# Side-chain changes in a minibinder for a CopZ zinc-binding domain protein

A phenylalanine in a loop stood out at the target site, its aromatic ring set among charged side chains and glycine-rich backbone. The target was a CopZ zinc binding domain-containing protein from Thermoanaerobacteraceae, possibly a single domain of it. All structures and binding effects here were computed rather than measured, and they may be mistaken.

Target sequence: MNCPKCGTEGIKVFAETVFNLLKDEEKERFQDGLYFACTNPSCPVAYFGEKTFEVDLIKTTLWYKDEGDDVYLCYCNKVSRGEIKKAFRQVGPDLKAILALTGACGGGKCRTENPLGRCCHSVIEQYVEELKTFS

Starting binder sequence: NNNHKGISEDKLIYGYIQYKENREYLEKLRKELKEKKSKGMSARERRSLLNRAELLLEDTREVMEFFGFEEDEDYKELEKEVEELIEEVKN

Here is the predicted structure of the unmutated complex.
């Protein structure tokens, strides 16, 4: 399923993820169904499918829409990109040590807190690989 | 204090928390399937439920691999039950 605005292929997400990340005042417009995330950083669409919701209707900042160090990669435990980078500098490219130091991936609420509704270990692993490449 | 030798204590705690969350979601999907079948499940409802069950299976397998629970009996049973749910939704 492709984003209706930018045409990028969407990533399937739980309907519950979309519902829980909508701003409270937008939740009455939610309709159960198939949902996909638009991960194109240049596109204002956050989620599409049964309904389309733009990023300004989402109560948190999506890591694939914003490269800032203040943006979370683990939303359950509120571990930012900057905190992962700091841990990387302290303990090196060891993913397990970085997760232990930051507390990332320990929350168990990814389906409702993480923008893709999945455990954050894969996105953090990808970011650590990026840091290894540019360090 | 856990029977999963060779897995760090942090991974055991996190894996157990995630197991509980995924088990609860499985039970939610089972309840939804039973309710929708009794009312006559539309093609749209079937597709929505199938998508969520498939995402749960993918998430369960990723978590099992990352936290080292591939041989854990509780996680193996969870994976099997999610696979069974997927087949029930298709039928």
């Amino acid at each position: 399923m492709n984003c209706p605005k930018c045409g990028t292929e969407g990533i399937k997400v739980f309907a519950e993820t979309v519902f829980n990340l909508l701003k409270d005042e937008e939740k009455e417009r939610f309709q159960d169904g198939l949902y996909f995330a638009c991960t194109n950083p240049s596109c204002p669409v956050a989620y599409f499918g049964e309904k389309t919701f733009e990023v300004d209707l989402i109560k948190t900042t999506l890591w694939y829409k914003d490269e800032g160090d203040d943006v979370y990669l683990c939303y359950c435990n509120k571990v930012s990109r900057g905190e992962i980078k700091k841990a990387f500098r302290q303990v090196g490219p060891d993913l397990k040590a970085i997760l232990a130091l930051t507390g990332a991936c320990g929350g168990g609420k990814c389906r409702t807190e993480n923008p893709l509704g999945r455990c954050c270990h894969s996105v953090i692993e990808q970011y650590v690989e990026e840091l290894k490449t540019f360090s | 204090n856990n029977n999963h030798k060779g897995i760090s204590e942090d991974k055991l705690i996190y894996g157990y928390i995630q197991y509980k969350e995924n088990r609860e979601y499985l039970e939610k999907l089972r309840k939804e399937l039973k309710e929708k079948k009794s009312k006559g499940m539309s093609a749209r409802e079937r597709r929505s439920l199938l998508n969520r069950a498939e995402l749960l299976l993918e998430d369960t397998r990723e978590v099992m691999e990352f936290f080292g629970f591939e041989e854990d009996e509780d996680y193996k049973e969870l994976e099997k039950e999610v696979e069974e749910l997927i087949e029930e939704v298709k039928n």

The 91-residue binder faced the target with its first two helices.

Design 1. The mutation was R to L at position 47, in the binder's second helix, where arginine only grazed target L34. It was predicted to improve binding and was carried forward. Leucine also just brushed L34, but the pose shifted: binder Q18 reached target G108 and C110, while binder Y25 left target F14 and E16. The contacts at position 47 did not explain the gain.

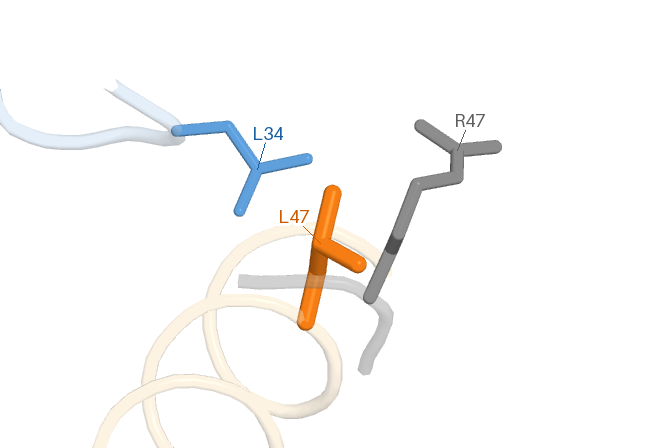
R to L at position 47 near target L34, with the old side chain gray, the new one orange and target residues blue. Only one of the repeated predictions is pictured each time, with dashes for its possible hydrogen bonds; the text counts only contacts that most of the models share.

Design 2. Y to N at position 14 and E to A at position 21, in the first helix, came with S to L at position 48, in the second. On the target, tyrosine had touched K96 and A100, glutamate had met G108 and paired with R111, and serine had hydrogen-bonded to D32. A predicted gain made this the best design so far. N14 lightly touched target residues 104 to 106, A21 kept the G108 contact, and L48 lay against target G33. Smaller side chains may have suited the glycine-rich loop, and leucine may have added nonpolar contact, but their contributions could not be separated.

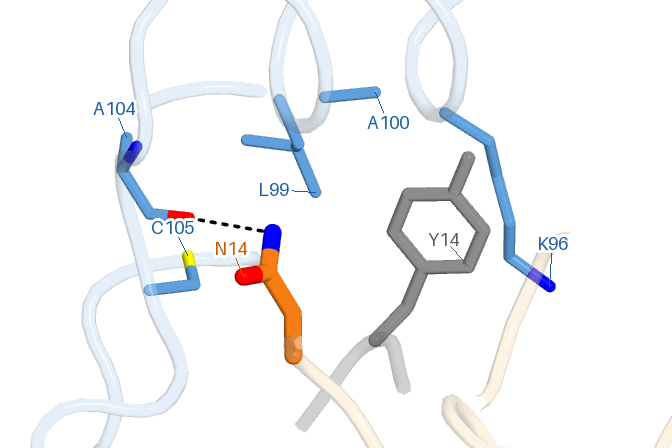
Y to N at position 14, with target K96, L99, A100, A104 and C105.

Design 3. D to E at position 59 lengthened a second-helix side chain that had formed a salt bridge with target R118 and a hydrogen bond to the target's C119 backbone. The result was a large predicted loss. Glutamate found no lasting partner, and the pose moved. Since the charge was unchanged, aspartate's shorter reach probably mattered.

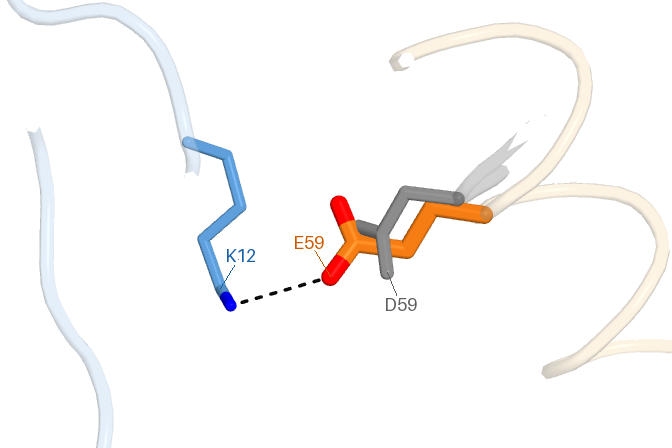
D to E at position 59, with target K12 and the old binder laid onto the new pose.

Design 4. This combined N to Y at position 14, Y to R at position 16 and R to H at position 52. Asparagine had skimmed the target's 104 to 106 loop, tyrosine had no steady partner, and arginine had rested on target F14. The design was expected to be a much weaker binder. Y14 reached target L99, C105 and G106, R16 stayed free, and H52 touched F14 and bonded to the target's A15 backbone. Packing lost elsewhere, on target F14 and G108, may have outweighed these additions.

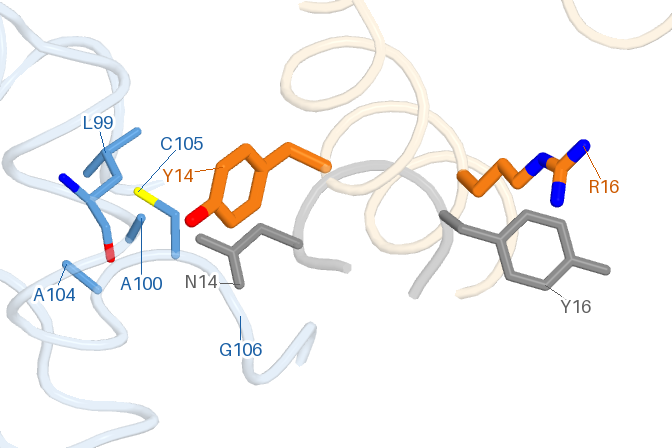
N to Y at position 14 and Y to R at position 16, with target L99, C105 and G106.

Design 5. The second helix received L to Q at position 48, E to Y at position 54 and F to D at position 66. Leucine had touched target G33, glutamate nothing consistently, and phenylalanine target L95, K96, L99 and H121. Together the mutations were predicted to impair binding severely. No reliable pose emerged. Making two nonpolar contacts polar was a possible cause, though no single mutation could be blamed.

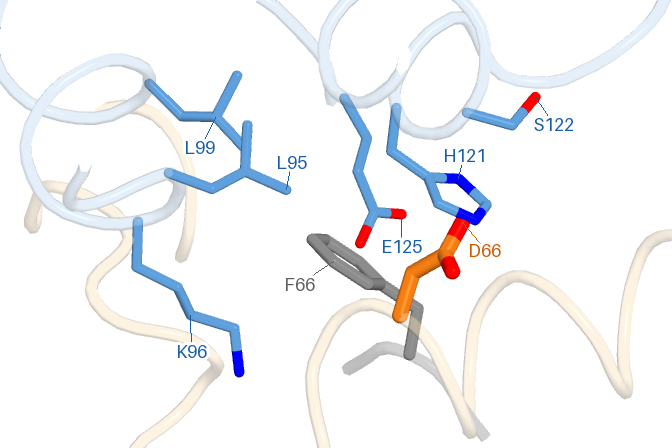
F to D at position 66, laid onto the earlier pose, with target L95, K96, L99 and H121.

Design 6. L to Y at position 55 replaced a second-helix leucine lying across target K12, V13 and F14. A large predicted loss followed, and the binder could not be placed with confidence. Tyrosine's longer, rigid side chain probably did not fit against this loop.

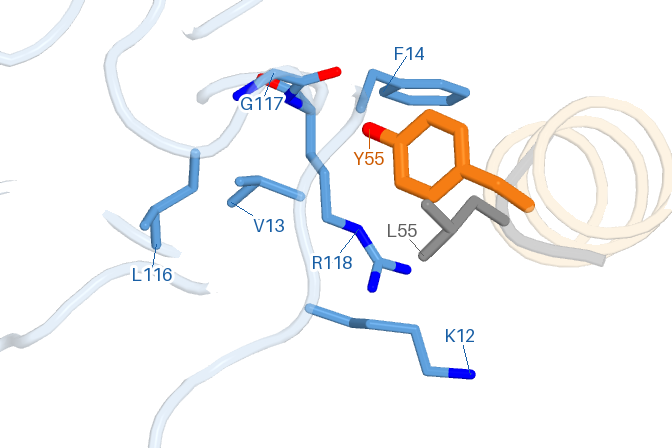
L to Y at position 55, laid onto the earlier pose, with target K12, V13 and F14.

Design 7. D to Y at position 59 joined V to I at position 63 and F to D at position 66. Aspartate had engaged target R118 and C119, valine had touched C119, and phenylalanine had covered the target patch around L99 and H121. This was expected to be a far weaker binder, and its pose was uncertain. Losing D59 may have contributed, as design 3 suggested.

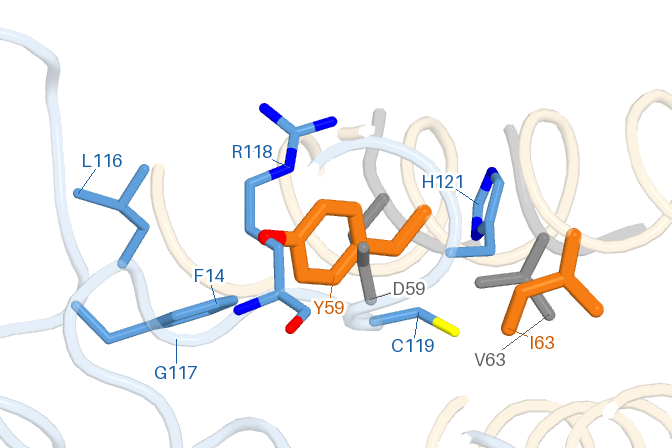
D to Y at position 59 and V to I at position 63, laid onto the earlier pose, with target R118 and C119.

Design 8. L to P at position 48 changed the residue resting on target G33. It was predicted to impair binding greatly. Proline made no steady contact, and nearby binder R44 lost target D32 and E50. Lacking a backbone amide hydrogen, proline may have distorted this part of the helix.

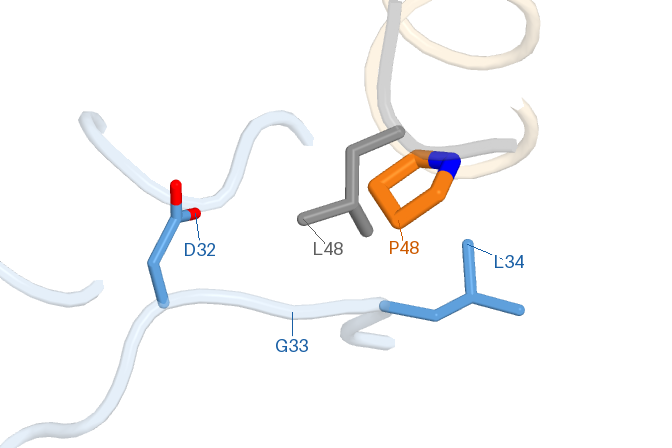
L to P at position 48, with target D32, G33 and L34.

Design 9. F to R at position 66 replaced the ring touching target L95, K96, L99 and H121. The predicted loss was large, and no dependable pose remained. A long, positive side chain may have been poorly suited to the neighborhood of K96.

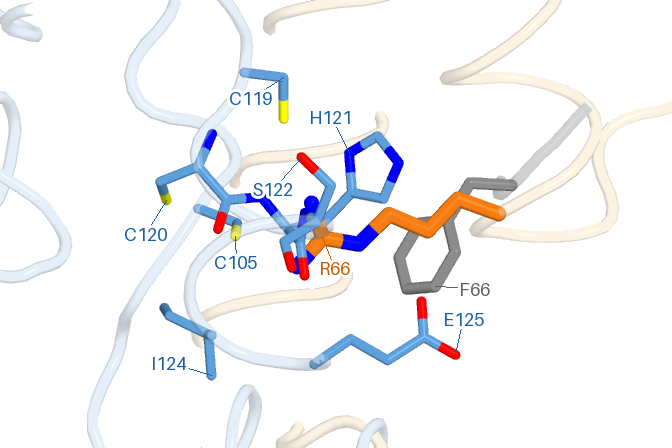
F to R at position 66, laid onto the earlier pose, with target H121, S122 and E125.

Design 10. L to R at position 47 restored the starting residue where leucine had no steady target contact. This was predicted to improve binding and replaced design 2 as the best design so far. Arginine had no steady partner either, but binder Y25 regained target F14 and E16, while binder R52 and L56 loosened from F14. Opposite mutations here had each brought a predicted gain, so the effect seemed indirect and dependent on the surrounding sequence.

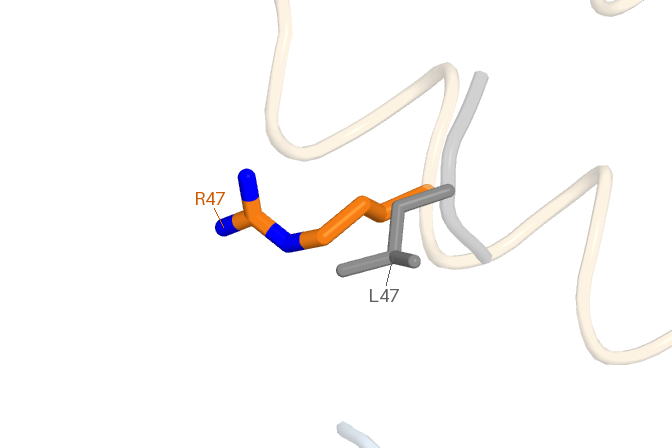
L to R at position 47, with no target residue close enough to draw.

Design 11. The mutations were N to I at position 22, L to I at position 55 and L to F at position 56. N22 had grazed target R111, L55 had lain along target K12 to F14, and L56 had brushed F14. The combination gave a large predicted loss, with no trustworthy pose. A strict shape requirement at position 55 would fit both this and design 6, but the other mutations might also have been responsible.

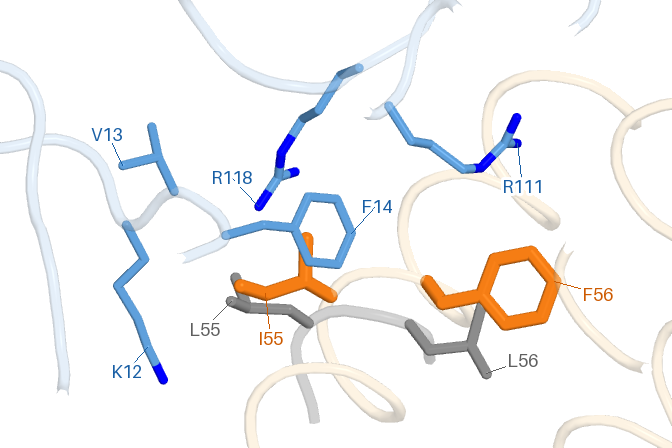
L to I at position 55 and L to F at position 56, with target K12, V13 and F14.

Design 12. L to A at position 48 trimmed a side chain that now spanned target D32, G33 and L34. The design was expected to be a weaker binder. Alanine reached only G33, suggesting that leucine's bulk helped cover the loop.

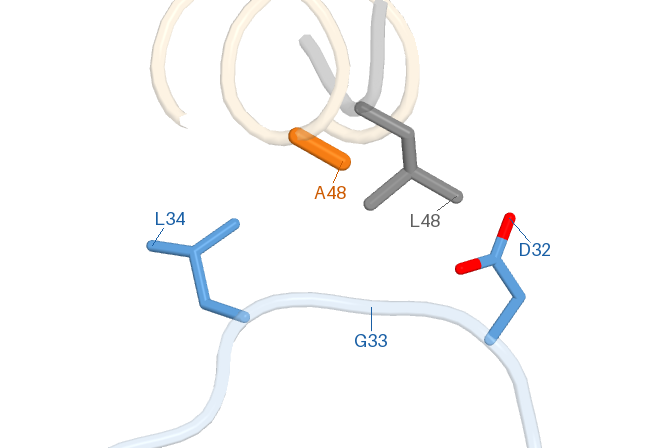
L to A at position 48, with target D32, G33 and L34.

Design 13. F to D at position 66 was made alone, where the ring now touched target L99 and H121. Predicted binding was essentially unchanged, and the mutation was not kept. Aspartate skimmed target H121 and S122, while binder F67 met target C119, perhaps compensating. The ring thus seemed dispensable in this background, which differed from that of designs 5, 7 and 9.

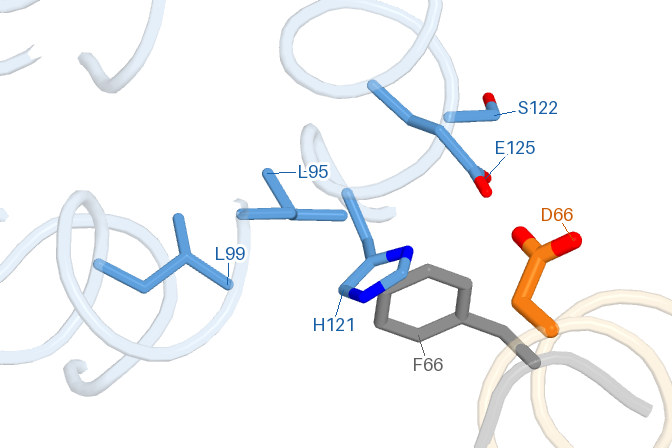
F to D at position 66, with target L99, H121 and S122.

Design 14. Y to V at position 25 replaced a first-helix ring that had contacted target F14, E16 and R111 and hydrogen-bonded to E16. It was predicted to impair binding sharply. Valine kept only R111, probably being too short to span the patch, and it had no hydroxyl to offer E16.

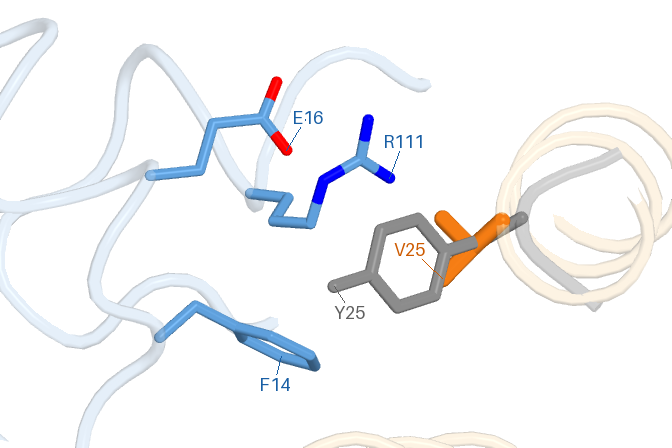
Y to V at position 25, with target F14, E16 and R111.

Design 15. N to Q at position 51 extended a second-helix amide resting on target L34. A large predicted loss resulted. Glutamine kept L34 and added target K12, while binder L48 lost target D32. The extra length may have disturbed neighboring packing, though these small changes hardly explained so large an effect.

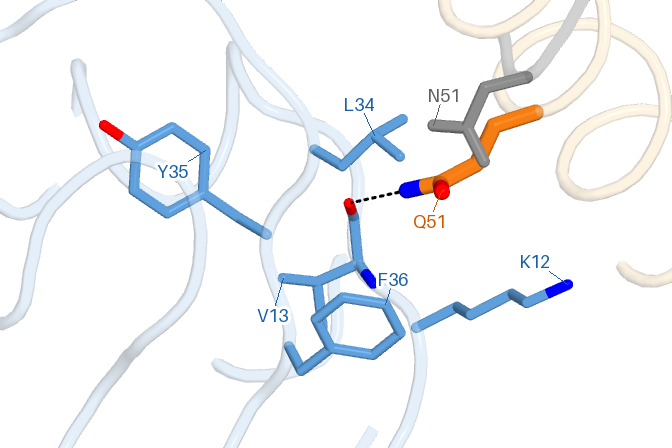
N to Q at position 51, with target K12 and L34.

Design 16. Y to R at position 25 exchanged the ring on target F14, E16 and R111 for a positive side chain. The design was expected to be a much weaker binder and had no reliable pose. Arginine could in principle have paired with E16, but losing the ring and approaching positive R111 may have cost more.

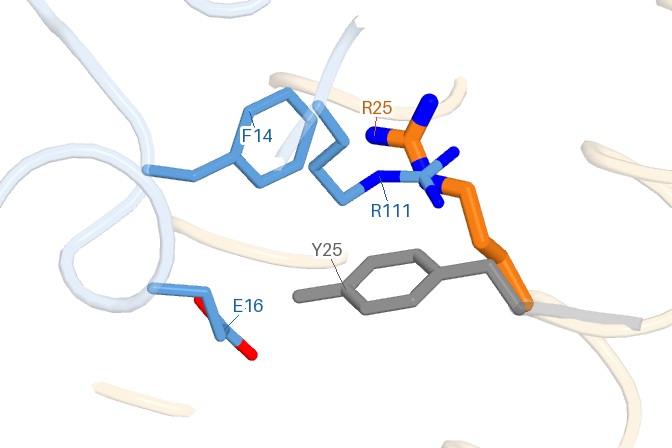
Y to R at position 25, laid onto the earlier pose, with target F14, E16 and R111.

Design 17. E to W at position 62 replaced a second-helix glutamate that had paired with target R118 and touched target H121. Predicted binding stayed about level, and glutamate was retained. Tryptophan lay against target S122, and binder E58 and D59 lost contacts with R118. New contacts from binder D10 to target K96, L99 and H121 may have offset this.

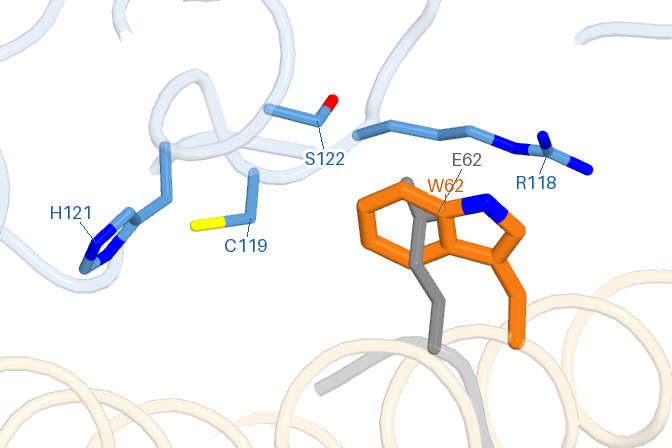
E to W at position 62, with target R118, H121 and S122.

Design 18. N to D at position 51 put a charge on the residue touching target L34. This was predicted to impair binding greatly. Aspartate kept L34 and formed a salt bridge with target K12, but binder L48 lost target D32 and binder R52 lost its bridge to target E16. Added negative charge may have unsettled this already acidic region.

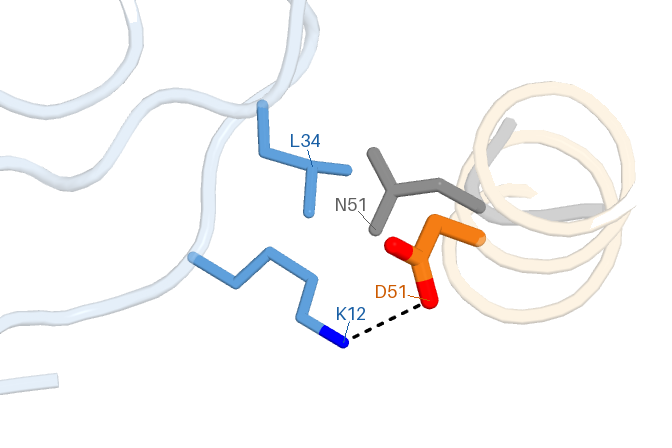
N to D at position 51, with target K12 and L34.

Design 10 was the best overall and was expected to be a far stronger binder than the start. It differed by Y to N at position 14, E to A at position 21 and S to L at position 48.

Final binder sequence: NNNHKGISEDKLINGYIQYKANREYLEKLRKELKEKKSKGMSARERRLLLNRAELLLEDTREVMEFFGFEEDEDYKELEKEVEELIEEVKN

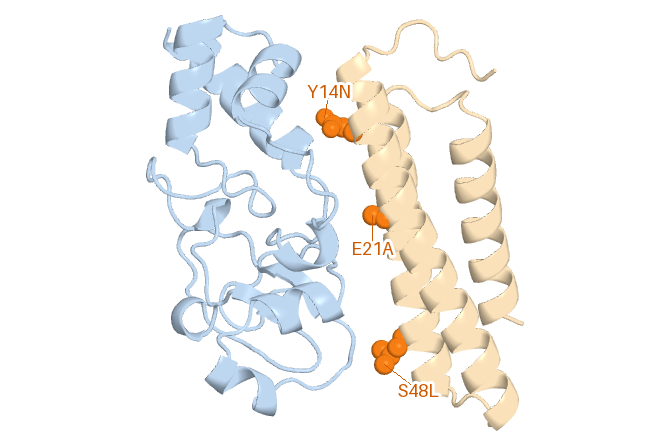
The final complex, with the target pale blue, the binder pale orange and side chains that differ from the start as orange spheres.

The predictions favored a close fit around target F14 and the nearby D32 to L34 loop. On the binder, that meant tyrosine at 25 for its ring and hydroxyl, leucines at 48 and 55 for nonpolar cover, and a short, neutral asparagine at 51. A short aspartate was favored at 59, beside target R118. Binder K28, R44 and R52 paired with target acids in the model, although none was tested alone, and the smaller residues at 14 and 21 were supported only as part of a group.

Positions 62 and 66 each tolerated a very different side chain, and the preference at 47 depended on context. The predictions argued against lengthening 51 or 59, negative charge at 51, valine or arginine at 25, proline or alanine at 48, tyrosine at 55 and arginine at 66.